Scientist: The target is a polymerase nucleotidyl transferase domain-containing protein from the FCB group, possibly just one domain of it.

Its sequence: MDPRASIRPVLDRMVQRLADEYAPERIVLFGSHAAGTADADSDIDLLIVKDTSERFLDRWTTVQRLLTGLHFSIPVETLHFSIPVETIVLTPTEVETRIESGDAFLHTILDQGEILYES

The starting 64-residue minibinder: MRFRRFLYLIAQLVGIDPSKLIRDFKRWLKEKGYDPDEVDLEVVKRFIDENLDNYGEGFKEFFR

What is the site like?

Colleague: Target F56, L57, W60, I88 and F105 offer a hydrophobic surface, bordered by acidic D43, D45 and E86 and basic R55 and R65. All structures and binding effects here come from computation, not measurement.

Scientist: Does mutant F3L/R5E make the binder less sticky?

Colleague: Yes, far less, by prediction. Binder position 3, in a loop, loses target W60. In helix 1, R5's salt bridge to target D45 gives way to a glutamate that the acidic patch probably repels.

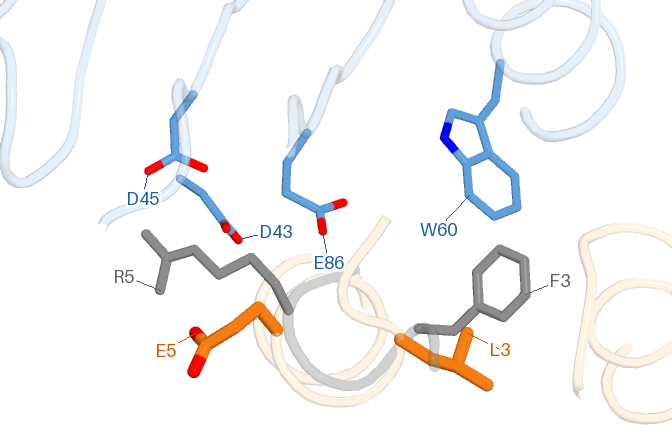
R5E and F3L by target D43, D45, W60 and E86, with old side chains gray, new ones orange and target residues blue. The close-ups each come from a single predicted structure, whose polar contacts are dashed; the discussion ignores those that don't recur across predictions.

Scientist: Would you expect R5Y/Q12L to loosen the hold?

Colleague: Yes, the predicted hold loosens greatly. Tyrosine hydrogen-bonds to target D45 but cannot pair charges with it, while leucine meets target F105 as glutamine does. Either mutation could be responsible.

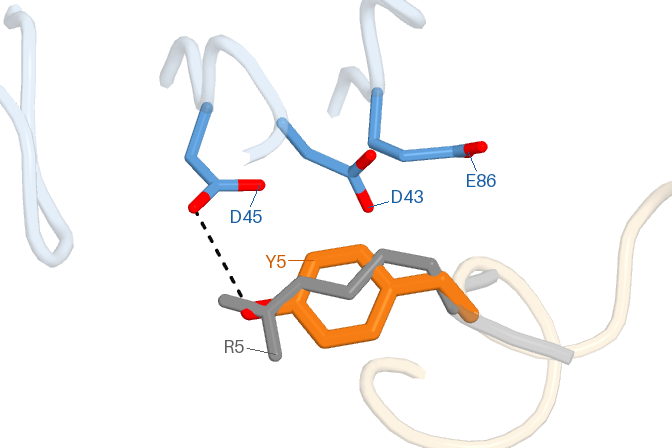
R5Y by target D43, D45 and E86.

Scientist: Is L9K/L13M/F63Y a stronger or weaker candidate?

Colleague: Much weaker, the prediction suggests. Binder position 9 abandons target F30 and I88 for salt bridges with D43 and D45, the latter lost by binder R5. M13 trades target L90 for I88, and Y63, in helix 4, loses target F56. The new charge pairs apparently cannot replace the hydrophobic packing.

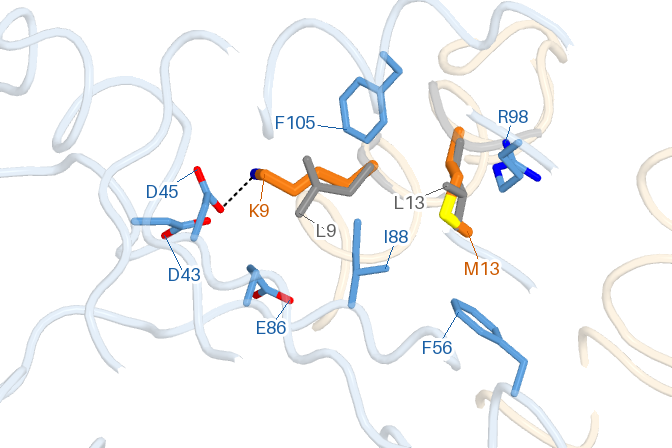
L13M and L9K by target D43, D45, F56, I88 and F105.

Scientist: Which way would F6T/L41V/K45G move binding?

Colleague: Predicted binding stays about level. Binder T6, in helix 1, loses target F56 and L57 but hydrogen-bonds to E86. In helix 3, V41 loses target T61 and G45 gives up the D58 salt bridge. A new bridge from binder E42 to target R65 may compensate. The parent stays.

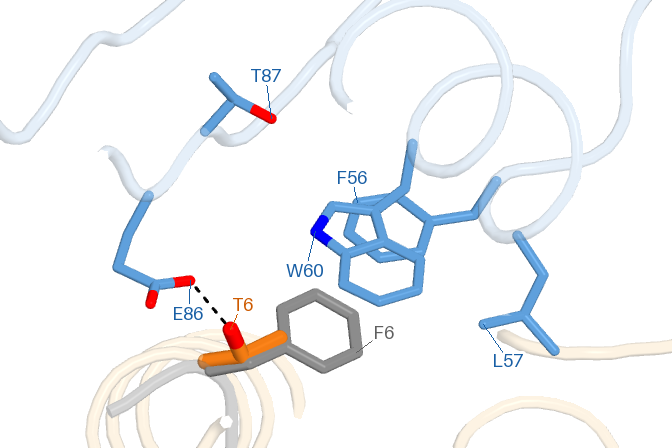
F6T by target F56, L57, W60 and E86.

Scientist: Is L13I/R64F expected to bind less well than the parent?

Colleague: Yes, weaker binding is predicted. Binder I13 keeps target F105 but loses packing with F56, L90 and R98, perhaps because it branches closer to the backbone. Binder position 64 only grazes target R55 either way.

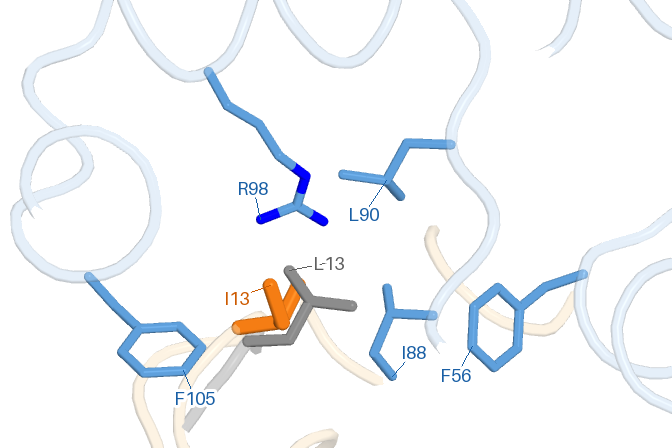
L13I by target F56, L90, R98 and F105.

Scientist: Does R5M/Q12K make the binder less sticky?

Colleague: No, it is predicted to be stickier, and becomes the parent. Methionine lies against target D43 and E86 without the D45 bridge, and lysine retains target F105. Those contacts hardly explain the gain, though binder E42 and D49 now pair with target R65 and R55.

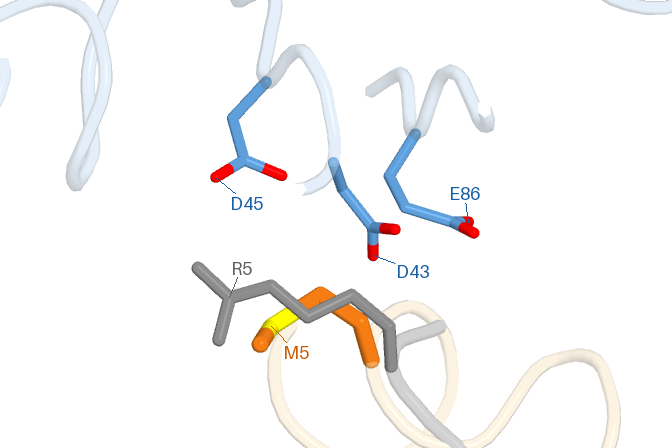
R5M by target D43, D45 and E86.

Scientist: Would F3Y/F6H loosen the hold?

Colleague: Yes, sharply in the model. Binder Y3 scarcely reaches target W60. H6 exchanges target F56 and L57 for hydrogen bonds to W60 and E86, and binder I10 also loses F56. A polar ring may cover this greasy surface poorly.

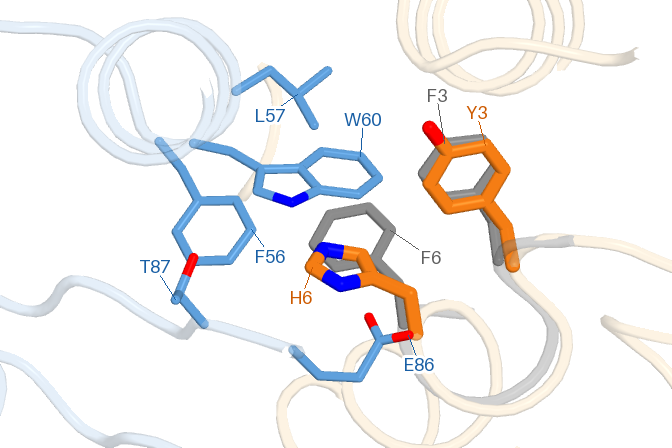
F6H and F3Y by target F56, L57, W60 and E86.

Scientist: Is F6Q alone stronger or weaker?

Colleague: Far weaker, as computed. Glutamine keeps target W60 and hydrogen-bonds to the T87 backbone, but leaves F56 and L57. The bridges to target R55 and R65 also vanish, suggesting that this one position affects how the whole binder sits.

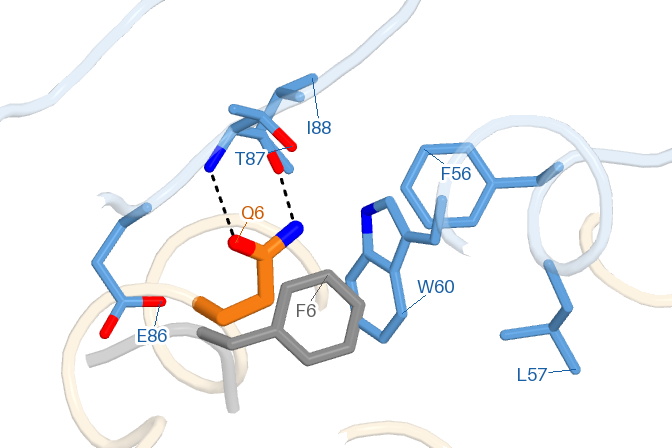
F6Q by target F56, L57, W60 and T87.

Scientist: In what direction does F3H/L41E/I48V move binding?

Colleague: Upward, by prediction, making this the parent. The partners are unchanged: binder H3 meets target W60, E41 meets W60, T61 and Q64, and V48 meets L57. Glutamate may suit the vicinity of target R65, but no single mutation can take the credit.

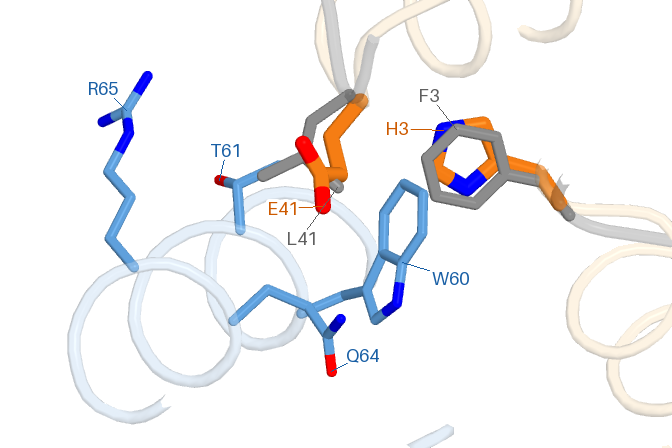
L41E and F3H by target W60, T61, Q64 and R65.

Scientist: Is E41I/E42L/F62V expected to bind less well?

Colleague: Yes, much weaker binding is predicted. Binder I41 loses target Q64, L42 cannot bridge to R65, and the smaller V62, in helix 4, keeps F56 but loses L90. Both charge pairing and packing may matter.

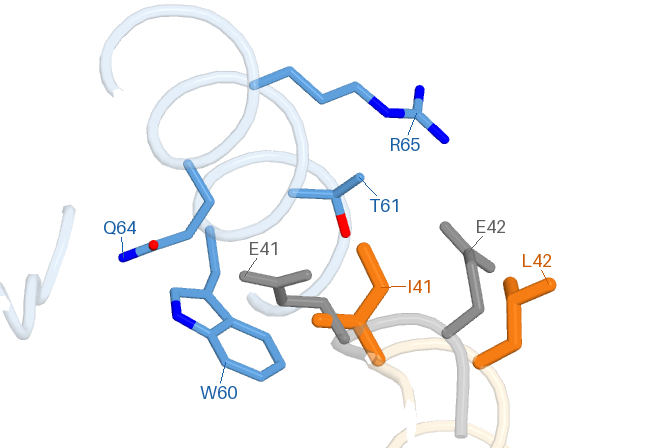
E41I and E42L by target W60, T61, Q64 and R65.

Scientist: Is E41M alone less sticky?

Colleague: Yes, far less in the prediction. Methionine retains only target W60, dropping T61 and Q64, and binder K45 stops packing against T61. Glutamate seems to seat helix 3 better, although leucine reaches the same residues in an earlier parent.

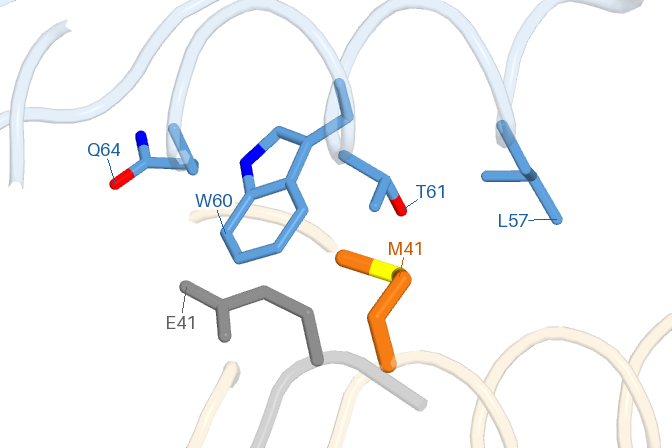
E41M by target W60, T61 and Q64.

Scientist: Would you expect F6M/L13I to loosen the hold?

Colleague: Yes, the modelled hold is much looser. Binder M6 keeps only target W60, and I13 loses F56 and F105 while leaning on R98. With binder I10 also disengaged, helix 1 no longer packs against target F56, a plausible cause.

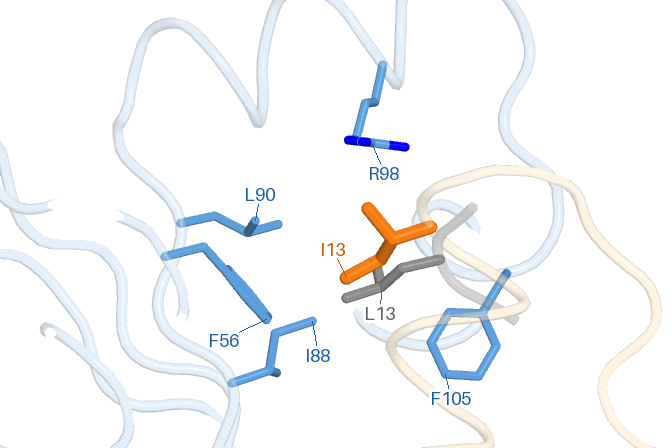
L13I by target F56, I88, R98 and F105.

Scientist: Is V39A a stronger or weaker candidate?

Colleague: Neither; it is predicted to be about equivalent, so the parent stays. This binder loop position makes no lasting target contact with either side chain.

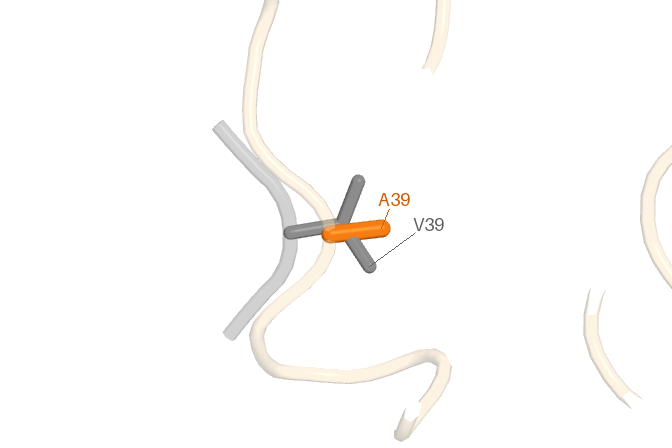
V39A, with no target residue close enough to draw.

Scientist: Where does L13F/E41D/E42I take binding?

Colleague: Steeply downward, in the model. Binder F13 adds packing with target L90, R98 and L106 but loses F56. D41 takes over the target R65 bridge from position 42 and loses Q64, while binder D49 loses target R55. The added contacts may come at the cost of overall fit.

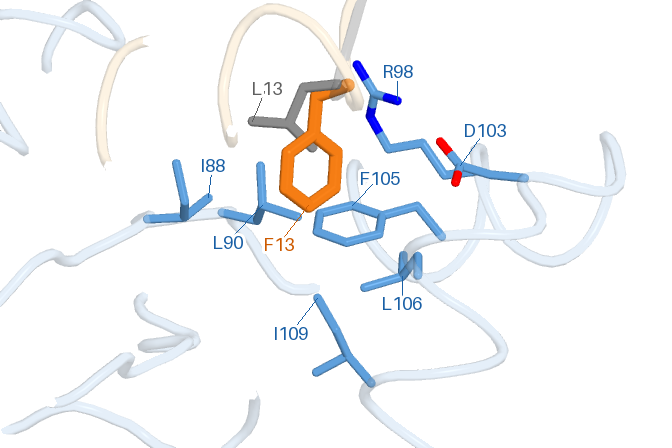
L13F by target I88, L90, R98, F105 and L106.

Scientist: Is F6H/R64Q predicted to bind less well than the parent?

Colleague: Yes, the predicted binding is far weaker. Histidine again hydrogen-bonds to target W60 while leaving F56 and L57, and binder I10 loses F56. Binder position 64 also forfeits its backbone hydrogen bond to target R55, so the blame may be shared.

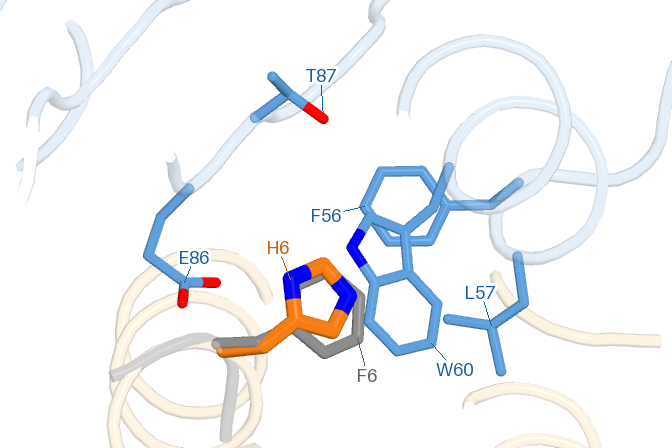
F6H by target F56, L57 and W60.

Scientist: Does F6Y make the binder less sticky?

Colleague: No, predicted stickiness is about equal, and the parent stays. Tyrosine loses target F56 but keeps L57 and W60, so a large aromatic ring seems sufficient here.

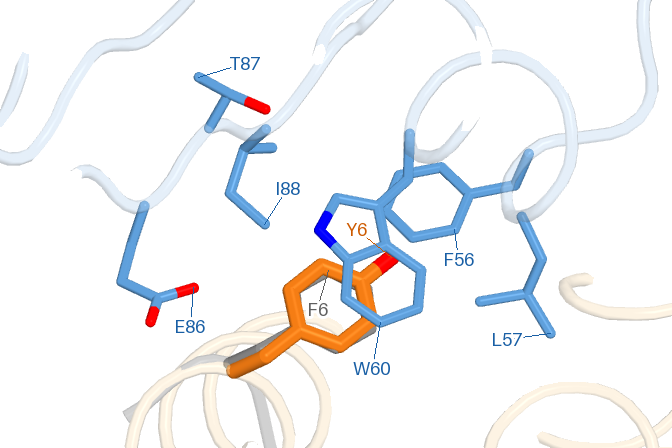
F6Y by target F56, L57 and W60.

Scientist: Would F6L loosen the hold?

Colleague: Yes, it is predicted to loosen. Leucine keeps target W60 and makes a backbone hydrogen bond to E86, but misses F56 and L57. Hydrophobicity alone apparently cannot replace the ring's reach.

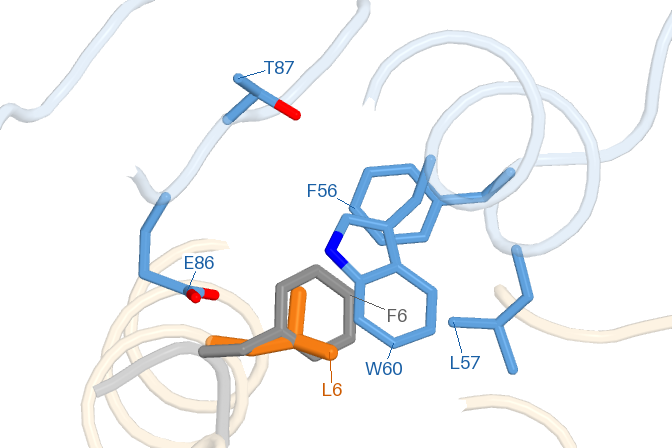
F6L by target F56, L57, W60 and E86.

Scientist: Is F6L/I10M/E41G stronger or weaker?

Colleague: Weaker, the model suggests. Binder L6 again holds only target W60, and G41, lacking a side chain, loses T61 and Q64. M10 keeps target F56 and adds L57, which may offset some of the loss.

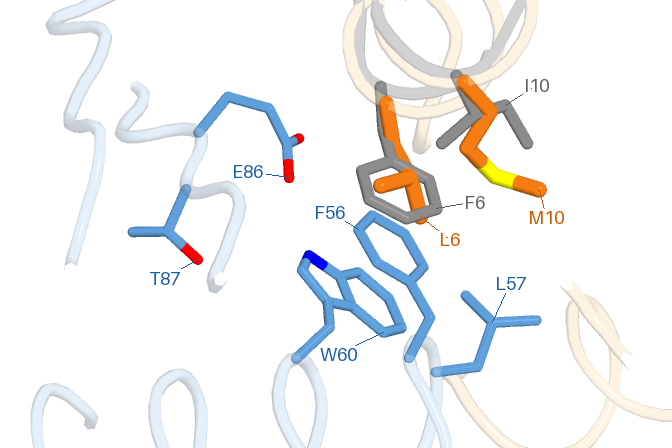
F6L and I10M by target F56, L57 and W60.

Scientist: Which way does M5R move binding?

Colleague: Upward, by prediction, and it is kept. Arginine retains the packing with target D43 and E86 and restores the D45 salt bridge, so positive charge appears to suit this patch. That suggests the earlier R5M/Q12K gain owes more to K12, though that mutation never appears alone.

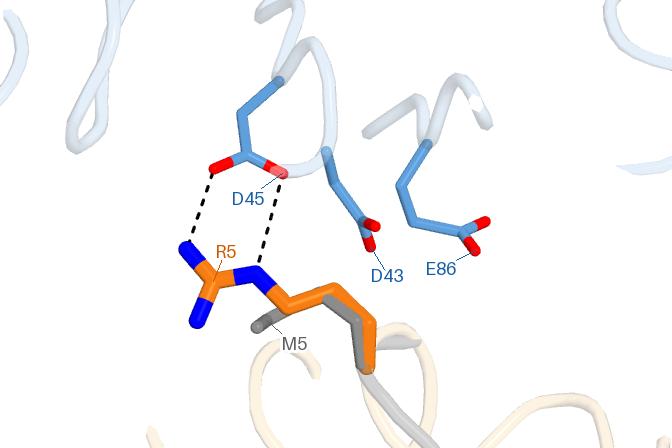
M5R by target D43, D45 and E86.

Scientist: Which design comes out best overall?

Colleague: That last mutant, which differs from the start by F3H/Q12K/L41E/I48V. It is predicted to bind far better, with a confidently modelled interface.

Its sequence: MRHRRFLYLIAKLVGIDPSKLIRDFKRWLKEKGYDPDEVDEEVVKRFVDENLDNYGEGFKEFFR

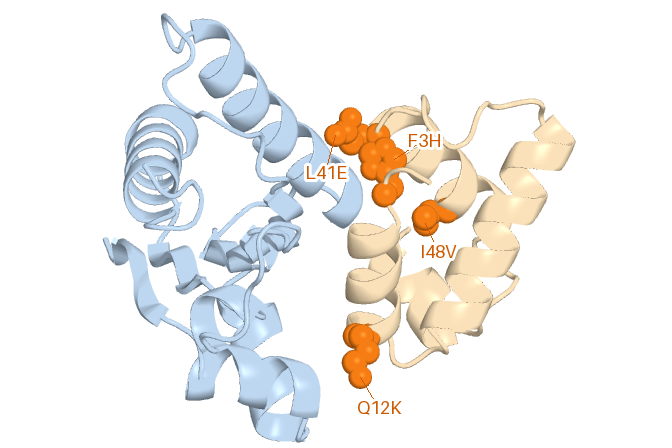
The final complex, with the target pale blue, the binder pale orange and side chains differing from the start as orange spheres.

Scientist: So what does this target want from a binder?

Colleague: The predictions favor a hydrophobic center. That means a large aromatic at binder position 6 against target L57 and W60, leucines at 9 and 13 around I88, and I10, F62 and F63 covering target F56. Around it, they favor binder R5 by target D45 and E41 against W60 and T61. The best design also pairs binder E42, K45 and D49 with target R65, D58 and R55, and carries H3, K12 and V48, whose individual worth is unresolved.

The predictions disfavor glutamine or leucine at binder position 6 and methionine at 41. Threonine at 6 is tolerated in one combination, but histidine there, glutamate at 5, lysine at 9 and replacements for L13 appear only in poorer combinations. Above all, they warn against giving up hydrophobic packing merely to add a hydrogen bond or salt bridge.